# Antibody variants against a Methylomonas carrier domain-containing protein

The target is a carrier domain-containing protein from Methylomonas: MENMMSMAVYLVIADTLDIDVDEIYPDSNLKQDLGMTSAVQHELDQSIMEMFNNFQVDFSRANTVRDVVQQIAKVTVH

The starting antibody Fv, with VH and VL each numbered sequentially, is: VH: QVQLVQSGAEVKKPGASVKVSCKASGYTFTKYTIHWVRQAPGQGLEWMGYIYAKSGNTKYAQNFQDRVTMTRDTSISTAYMELSRLRSDDTAVYYCARRPLLRTFKDGLDYWGQGTTVTVSS VL: DIVMSQSPSSLSASVGDRVTITCKSSQSLLNSHYNINALAWYQQKPGKSPKLLIYWASNRESGVPDRFSGSGSGTDFTLTISSLQPEDFATYYCQQMKGSHTFGQGTKLEIK

Computed backbone of the complex, before any changes:
């Protein structure tokens, strides 16, 4: 069963990058596959902060969608 | 409340263009996409494309791709659809409709404009 | 493009009847990573704009009576009206929202 947190991250990415959700896979590269620019990265960071209690993704350590999910899950699972 | 109000009926000759407007109110315009859907007399619904209000990015149905242009003006919360090189089988009611951001855990075209009748006749 | 086929094209029913309308897509609408089917159902009465009933195959839109339900996954989807009311006589459309966002051809529900 896919949990609510993972689904929320996928939907935020789809909305922010303006792509169909069915084009997003866990191993999708944010920059190369999904077209994340520096400006879009800023918007994504703000959207994640709004949804996930001001959590800030470390994009120097997040290349894929899975990386973003894992960073958020590590904090929210406690 | 959420409202999409479209421009009035148009009568055009073959070969002309039409530009339909869709003014949004009662919600944050830049947080939604605007879809355009048409319906010829006695026929079903035909999806034409969408525009993401924030970015202006568009996606068009394949059979309209060379004739349709969708734009928006965020300062007045208005979307536009322009269809060029009109022919008689473009006679239809043209609707705008919004799609919520998926991160709200909602989908579908939840609010529709009243429709704009475009008649193409010589 | 994903082709959407509705069945039946029309049907007649009486108030109080249970009605089912089916919709079949040429490709799967399921995103298995988050278990969402990109399928919506709409109701349209003559001279009116369509009204959203169901999104993600089974989620009822706010304000839609609970006699309307959606089911199915992948390529096969069903809209059910559990006890038909006079105001339910309309044309019903499914729409896939994966890629090209195509509609089914519609199902006209008429009073018997």
């Amino acid at each position: 069963m896919e949990n609510m947190m993972s689904m929320a991250v996928y939907l935020v990415i789809a909305d922010t990058l303006d792509i169909d959700v069915d084009e997003i896979y866990p191993d999708s590269n944010l920059k190369q596959d999904l077209g994340m620019t520096s400006a879009v990265q800023h918007e994504l960071d703000q959207s994640i902060m709004e949804m996930f209690n001001n959590f800030q993704v470390d994009f120097s350590r997040a290349n894929t969608v899975r990386d973003v999910v894992q960073q958020i899950a590590k904090v929210t699972v406690h | 409340q959420v409202q999409l109000v479209q421009s009035g009926a148009e009568v055009k000759k073959p070969g002309a263009s039409v530009k339909v407007s869709c003014k949004a109110s009662g919600y944050t315009f830049t947080k939604y996409t605007i879809h355009w859907v048409r319906q010829a007399p006695g026929q079903g619904l035909e999806w034409m494309g969408y525009i993401y209000a924030k970015s202006g990015n568009t996606k068009y149905a394949q059979n309209f791709q060379d004739r349709v242009t969708m734009t928006r003006d965020t300062s007045i919360s208005t979307a536009y659809m322009e269809l060029s090189r009109l022919r008689s089988d473009d006679t239809a009611v043209y609707y705008c409709a919004r799609r919520p951001l998926l991160r709200t855990f909602k989908d579908g075209l939840d609010y529709w404009g009243q429709g704009t009748t475009v008649t193409v006749s010589s | 493009d994903i082709v959407m086929s509705q069945s039946p094209s029309s049907l007649s029913a009486s108030v109080g009847d249970r009605v089912t309308i089916t919709c079949k897509s040429s490709q799967s609408l399921l995103n298995s990573h988050y278990n969402i089917n990109a399928l919506a159902w709409y109701q349209q009465k003559p001279g009116k704009s369509p009204k959203l009933l169901i999104y993600w195959a089974s989620n009822r839109e706010s304000g839609v009576p609970d006699r309307f339900s959606g089911s199915g996954s992948g390529t096969d989807f069903t809209l059910t009206i559990s006890s038909l009311q006079p105001e339910d006589f309309a044309t019903y459309y499914c729409q896939q929202m994966k890629g090209s966002h195509t509609f089914g051809q519609g199902t006209k529900l008429e009073i018997k």

Every structure and outcome described here is a computational prediction, and none has been measured.

## CDR-H3 and its neighbours

The first mutant, VH L102F + VH F105Y, scores far below the starting design. In CDR-H3, VH L102 lies against target L11 and hydrogen-bonds through its backbone to target D15, while VH F105 covers a hydrophobic helical patch of target M4, M7, A8 and L11. Extra bulk at VH 102 or a hydroxyl on that patch could be responsible, but the mutant cannot be placed reliably on the target. The starting design remains the current lead.

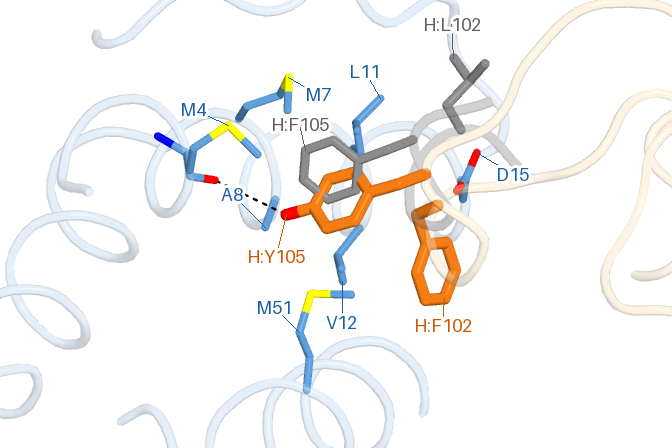
VH L102F + VH F105Y near target M4, M7, L11 and D15, with old side chains gray, new ones orange and target residues blue. Only one of the repeated predictions is pictured each time, with dashes for its possible hydrogen bonds; a bond that most other predictions lack is treated as absent in the text.

With VH F105R + VL I36T, the modelled interface deteriorates sharply. Both original residues touch target M7, VL I36 reaching it from CDR-L1. There is no dependable model of the new contacts, but a charge and a smaller, polar side chain are both plausibly poor partners for a greasy surface.

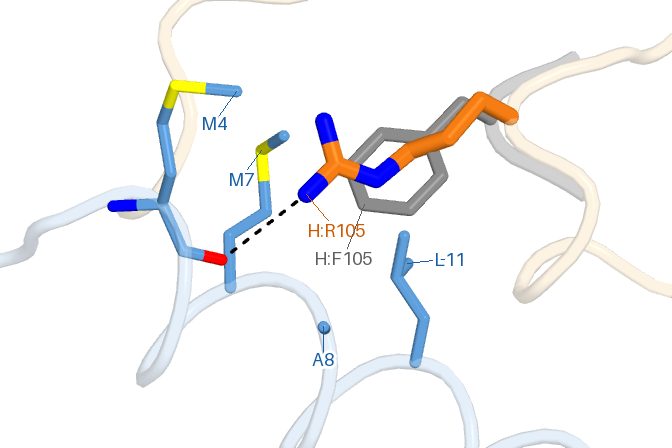
VH F105R beside target M4, M7, A8 and L11.

VH F105Y + VL N31Q is inferior to the current lead by the score. VL N31 only grazes target V21 and D22, and the mutant's binding geometry is uncertain. Tyrosine at VH 105 has now appeared in two unfavorable pairs, which suggests that the patch dislikes its hydroxyl, although neither pair isolates it.

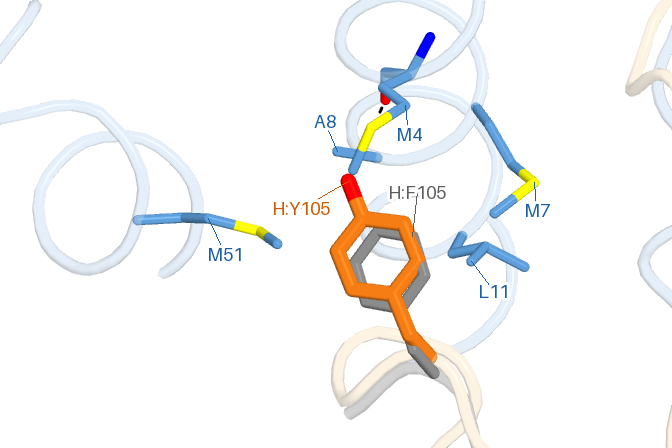
VH F105Y with target M4, M7, A8, L11 and M51.

VH N57D + VL I36N scores below the current lead. VH N57, in CDR-H2, hydrogen-bonds to target D18, so aspartate could bring like charges together. Asparagine at VL 36 would meanwhile take a hydrophobic partner away from target M7. Either could matter, and the predicted complex is too uncertain to choose between them.

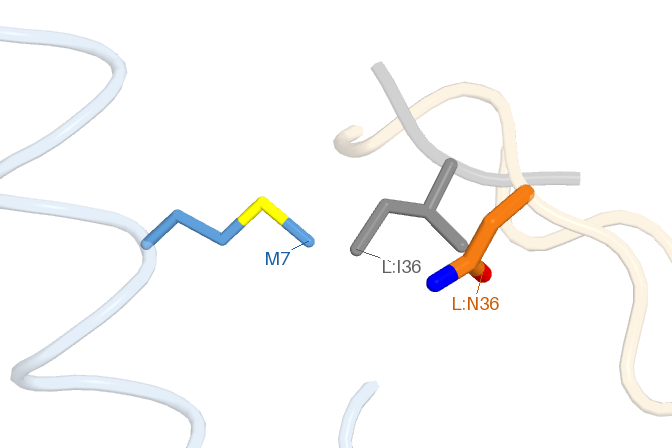
VL I36N next to target M7.

For VH N57H + VL Y34R, the score falls far below the current lead's. The VL Y34 ring rests on target M7, Y10 and V21, a largely nonpolar setting that may accommodate arginine badly. Histidine may also disturb the hydrogen bond from VH 57 to target D18, but no trustworthy arrangement emerges to check either idea.

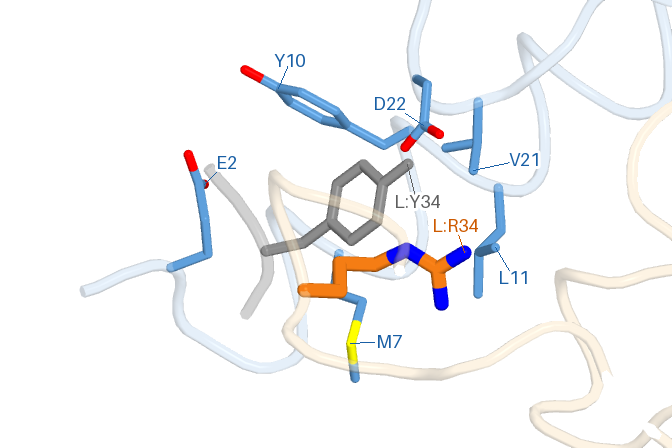
VL Y34R among target M7, Y10, L11 and V21.

VH L101H + VH L102H scores about level with the current lead and is not kept. VH H101 lies against target D15 as the leucine did. VH H102 retains the old contacts, reaches target V21 and adds a side-chain hydrogen bond to target D15. Elsewhere, VH Y52 gains bonds to the target backbone at I19 and D20, while VH R103 loses touch with target L11. The cost of removing water from polar groups may offset the new bonds.

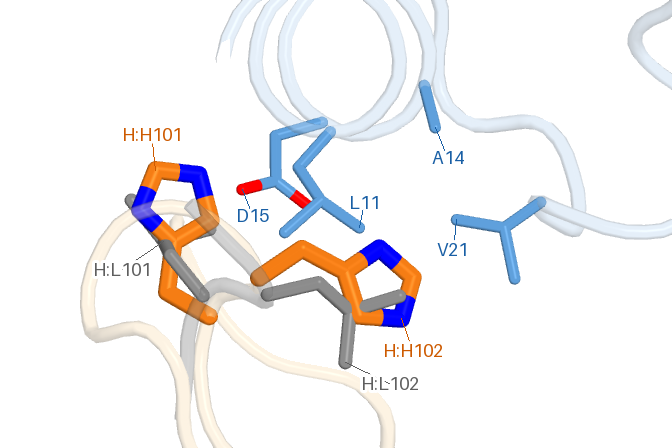
VH L101H + VH L102H with target L11, A14, D15 and V21.

## CDR-H2 and CDR-L1 around the acidic loop

VH Y52R + VL N31L scores above the current lead and takes its place. Where VH Y52 simply leaned on target D18, arginine forms salt bridges with target D18 and D20, bonds to the D18 backbone and contacts I19. VH S55 also picks up a hydrogen bond to target D18, and VL L31 settles against target D22, which asparagine hardly reached. A cation suits this acidic loop, but the closer VL packing could equally explain the gain.

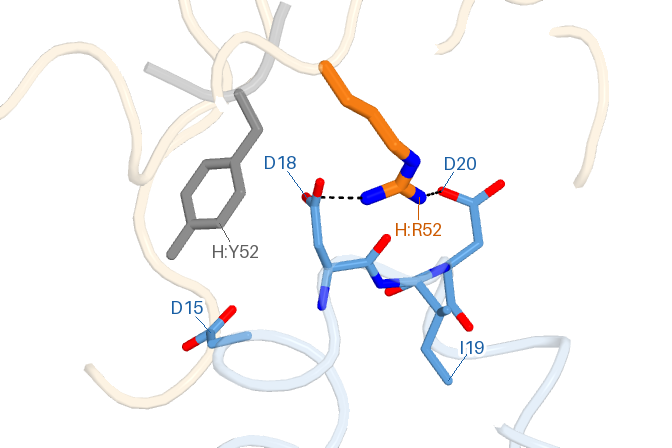
VH Y52R with target D15, D18, I19 and D20.

VH R52D + VL H33A is greatly inferior by the score. Aspartate puts a negative charge where arginine paired with target D18 and D20. Alanine removes a ring that fits against target Y10, I24, Y25 and P26 and hydrogen-bonds to the I24 backbone. Repulsion and lost packing are both reasonable inferences, though the mutant has no well-defined placement.

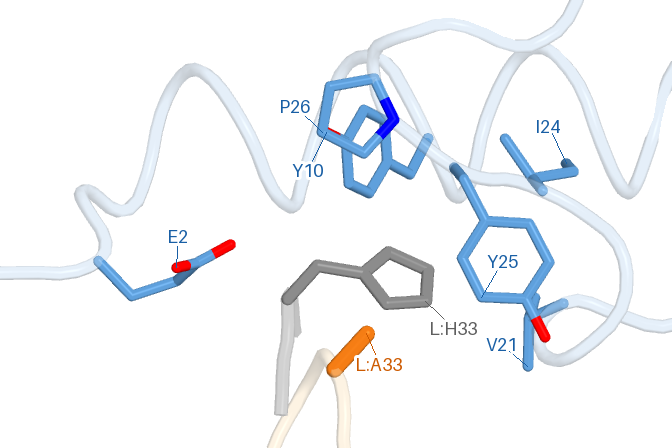
VL H33A beside target Y10, I24, Y25 and P26.

With VL Y34I alone, the modelled interface improves, and this mutant becomes the current lead. In the preceding lead, the tyrosine contacts target Y10, L11 and V21 and bonds to the V21 backbone. Isoleucine gives up that bond and sits on target M7 and Y10. Elsewhere, VL W56 reaches target L11, and target D20 gains packing from VH Y50 and a salt bridge from VH R99. A compact hydrophobe may let the whole Fv seat better, outweighing the lost hydrogen bond.

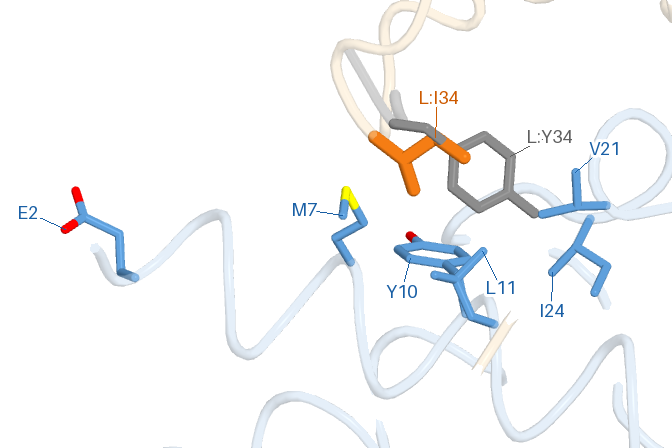
VL Y34I among target M7, Y10, L11 and V21.

## The VH loops along the helix and the acidic loop

VH R103N + VH F105E scores far below the current lead. VH R103 runs along target L11, V12 and D15 and hydrogen-bonds to target T16 and S47, a reach asparagine lacks. Glutamate at VH 105 would press a carboxylate onto the hydrophobic patch. That looks costly, but the new contacts cannot be predicted with confidence, and the two effects are not separated.

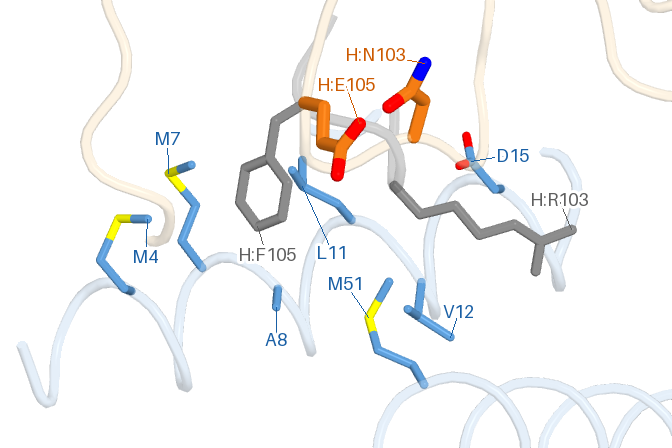
VH R103N + VH F105E, laid onto the earlier design's pose, with target M4, M7, L11, V12 and D15.

VH R52Y + VH N57K is superior by the score and is carried forward as the current lead. The restored tyrosine gives up arginine's salt bridges but still lies on target D18 and I19, and it bonds to the D20 backbone. VH N57 has no stable contact in the preceding lead, whereas the longer lysine reaches the backbone of target D18. VH K54 gains contacts with target T16 and D18, VH S55 adds a backbone bond to target D18, and VH Y50 lets go of target D20. Moving the positive charge may preserve attraction to the loop while allowing a better fit, though neither mutation is tested alone.

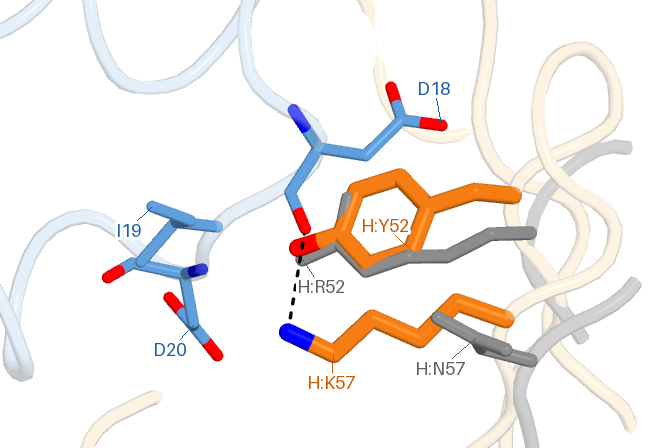
VH R52Y + VH N57K with target D18, I19 and D20.

VH Y50K + VH F105M leaves the score essentially unchanged, so the current lead stays. Lysine turns a marginal contact with target D20 into a salt bridge, and VH Y52 and VH K59 also gain bonds to that aspartate, but VH R99 loses its bridge. Methionine holds target M7 and L11 while releasing M4 and A8, and VH R103 loses its packing on target L11 and its bridge to D15. A flexible hydrophobe seems acceptable at VH 105, although the lysine could be masking a cost.

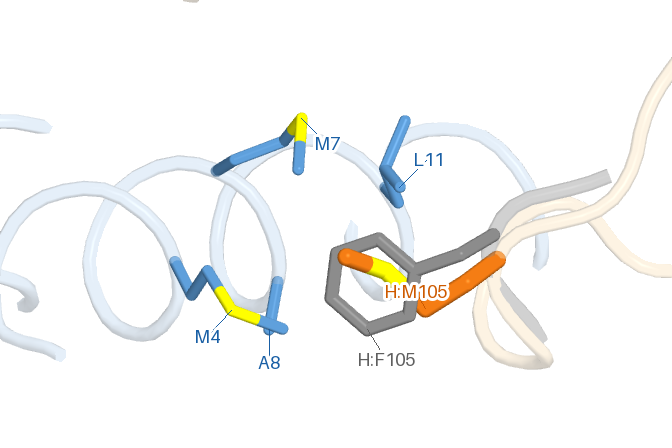
VH F105M beside target M4, M7, A8 and L11.

VH R103S scores on a par with the current lead and is not adopted. Serine forfeits the salt bridge to target D15 and the contacts with target S47 and M51. It still touches target L11 and V12 and hydrogen-bonds to D15 through both backbone and side chain, while VH K59 gains a salt bridge to target E23. Arginine's length and charge therefore appear dispensable. This shifts suspicion toward VH F105E in the earlier pair, without clearing VH R103N.

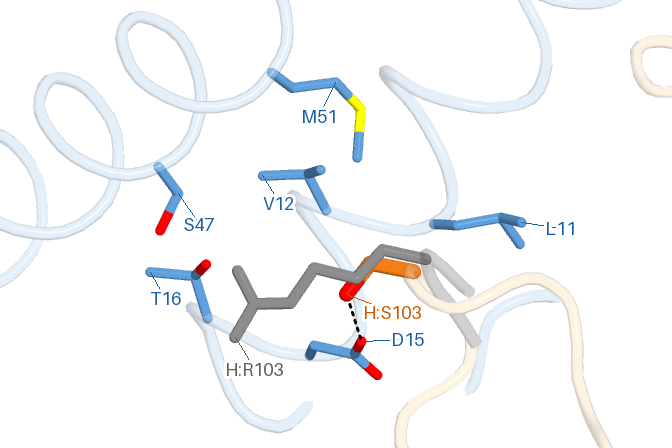
VH R103S with target L11, V12, D15, S47 and M51.

With VH S55A + VH R99G, the modelled interface deteriorates severely. Alanine lacks the hydroxyl that bonds to target D18, and glycine removes the salt bridge to target D20 and may loosen CDR-H3. No reliable complex is predicted, so weakening the hold on both aspartates at once is only a likely explanation.

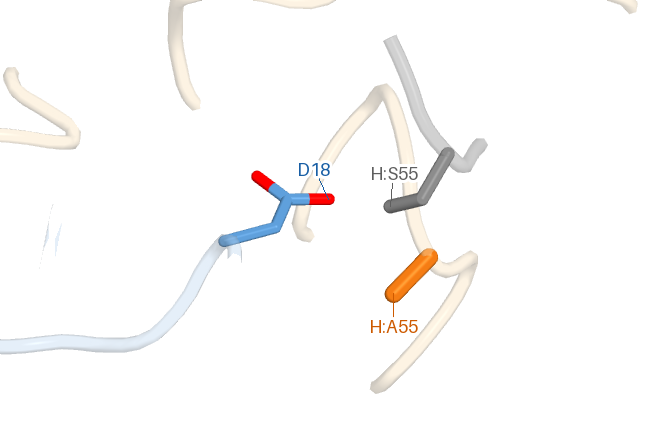
VH S55A next to target D18.

VH Y52F is about equal to the current lead by the score and does not replace it. Phenylalanine keeps the packing on target D18 and I19 without the hydrogen bond to the D20 backbone. Further away, VH K59 pairs with target E23, and VL K98 leaves target D22. The tyrosine hydroxyl seems to contribute little here.

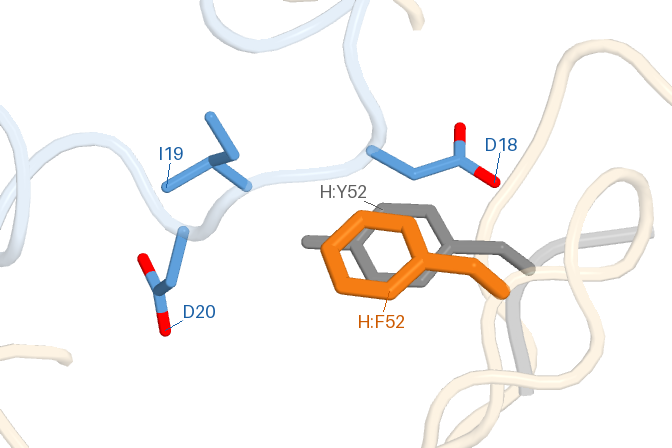
VH Y52F with target D18, I19 and D20.

## The whole interface

The best design of the series carries VH N57K + VL N31L + VL Y34I, with VH 52 back at tyrosine. It scores far above the starting design, and its interface is predicted with confidence.

Its sequence is: VH: QVQLVQSGAEVKKPGASVKVSCKASGYTFTKYTIHWVRQAPGQGLEWMGYIYAKSGKTKYAQNFQDRVTMTRDTSISTAYMELSRLRSDDTAVYYCARRPLLRTFKDGLDYWGQGTTVTVSS VL: DIVMSQSPSSLSASVGDRVTITCKSSQSLLLSHININALAWYQQKPGKSPKLLIYWASNRESGVPDRFSGSGSGTDFTLTISSLQPEDFATYYCQQMKGSHTFGQGTKLEIK

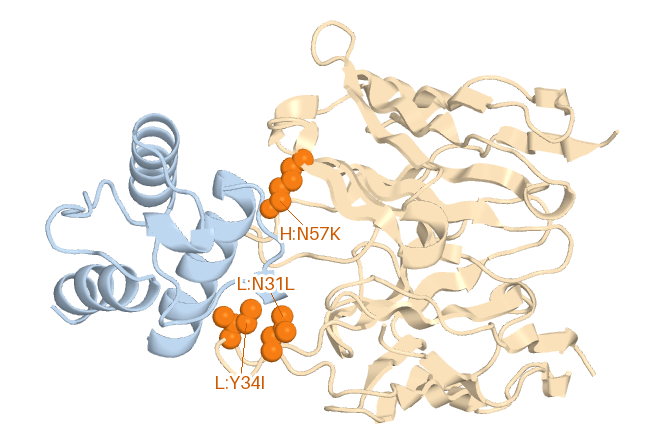
The whole final complex, with the target pale blue, the binder pale orange and the side chains that differ from the start as orange spheres.

On the target's helical face, from M4 to L11, the predictions favor hydrophobic side chains: phenylalanine or perhaps methionine at VH 105, and isoleucine over tyrosine at VL 34, the only gain traced to a single mutation. VL I36 and VL W56 complete the cover of target M7. Alongside, the best design places VL H33 against target Y10 and I24 to P26, and VL L31 against target D22.

At target D15, the favored models keep backbone hydrogen bonds from VH 102 and VH 103, with some freedom in the side chains. Around target D18 and D20, they favor an aromatic ring at VH 52 flanked by hydrogen-bond donors and cations, namely VH K54, S55, K57 and R99. An added polar contact does not by itself ensure better predicted binding.

The predictions argue against charged or more polar residues on the hydrophobic patch, acidic residues facing the aspartates, and trimming away VL H33 or the VH S55 and R99 pair. These warnings all come from double mutants, so they hold more firmly as a pattern than for any single position.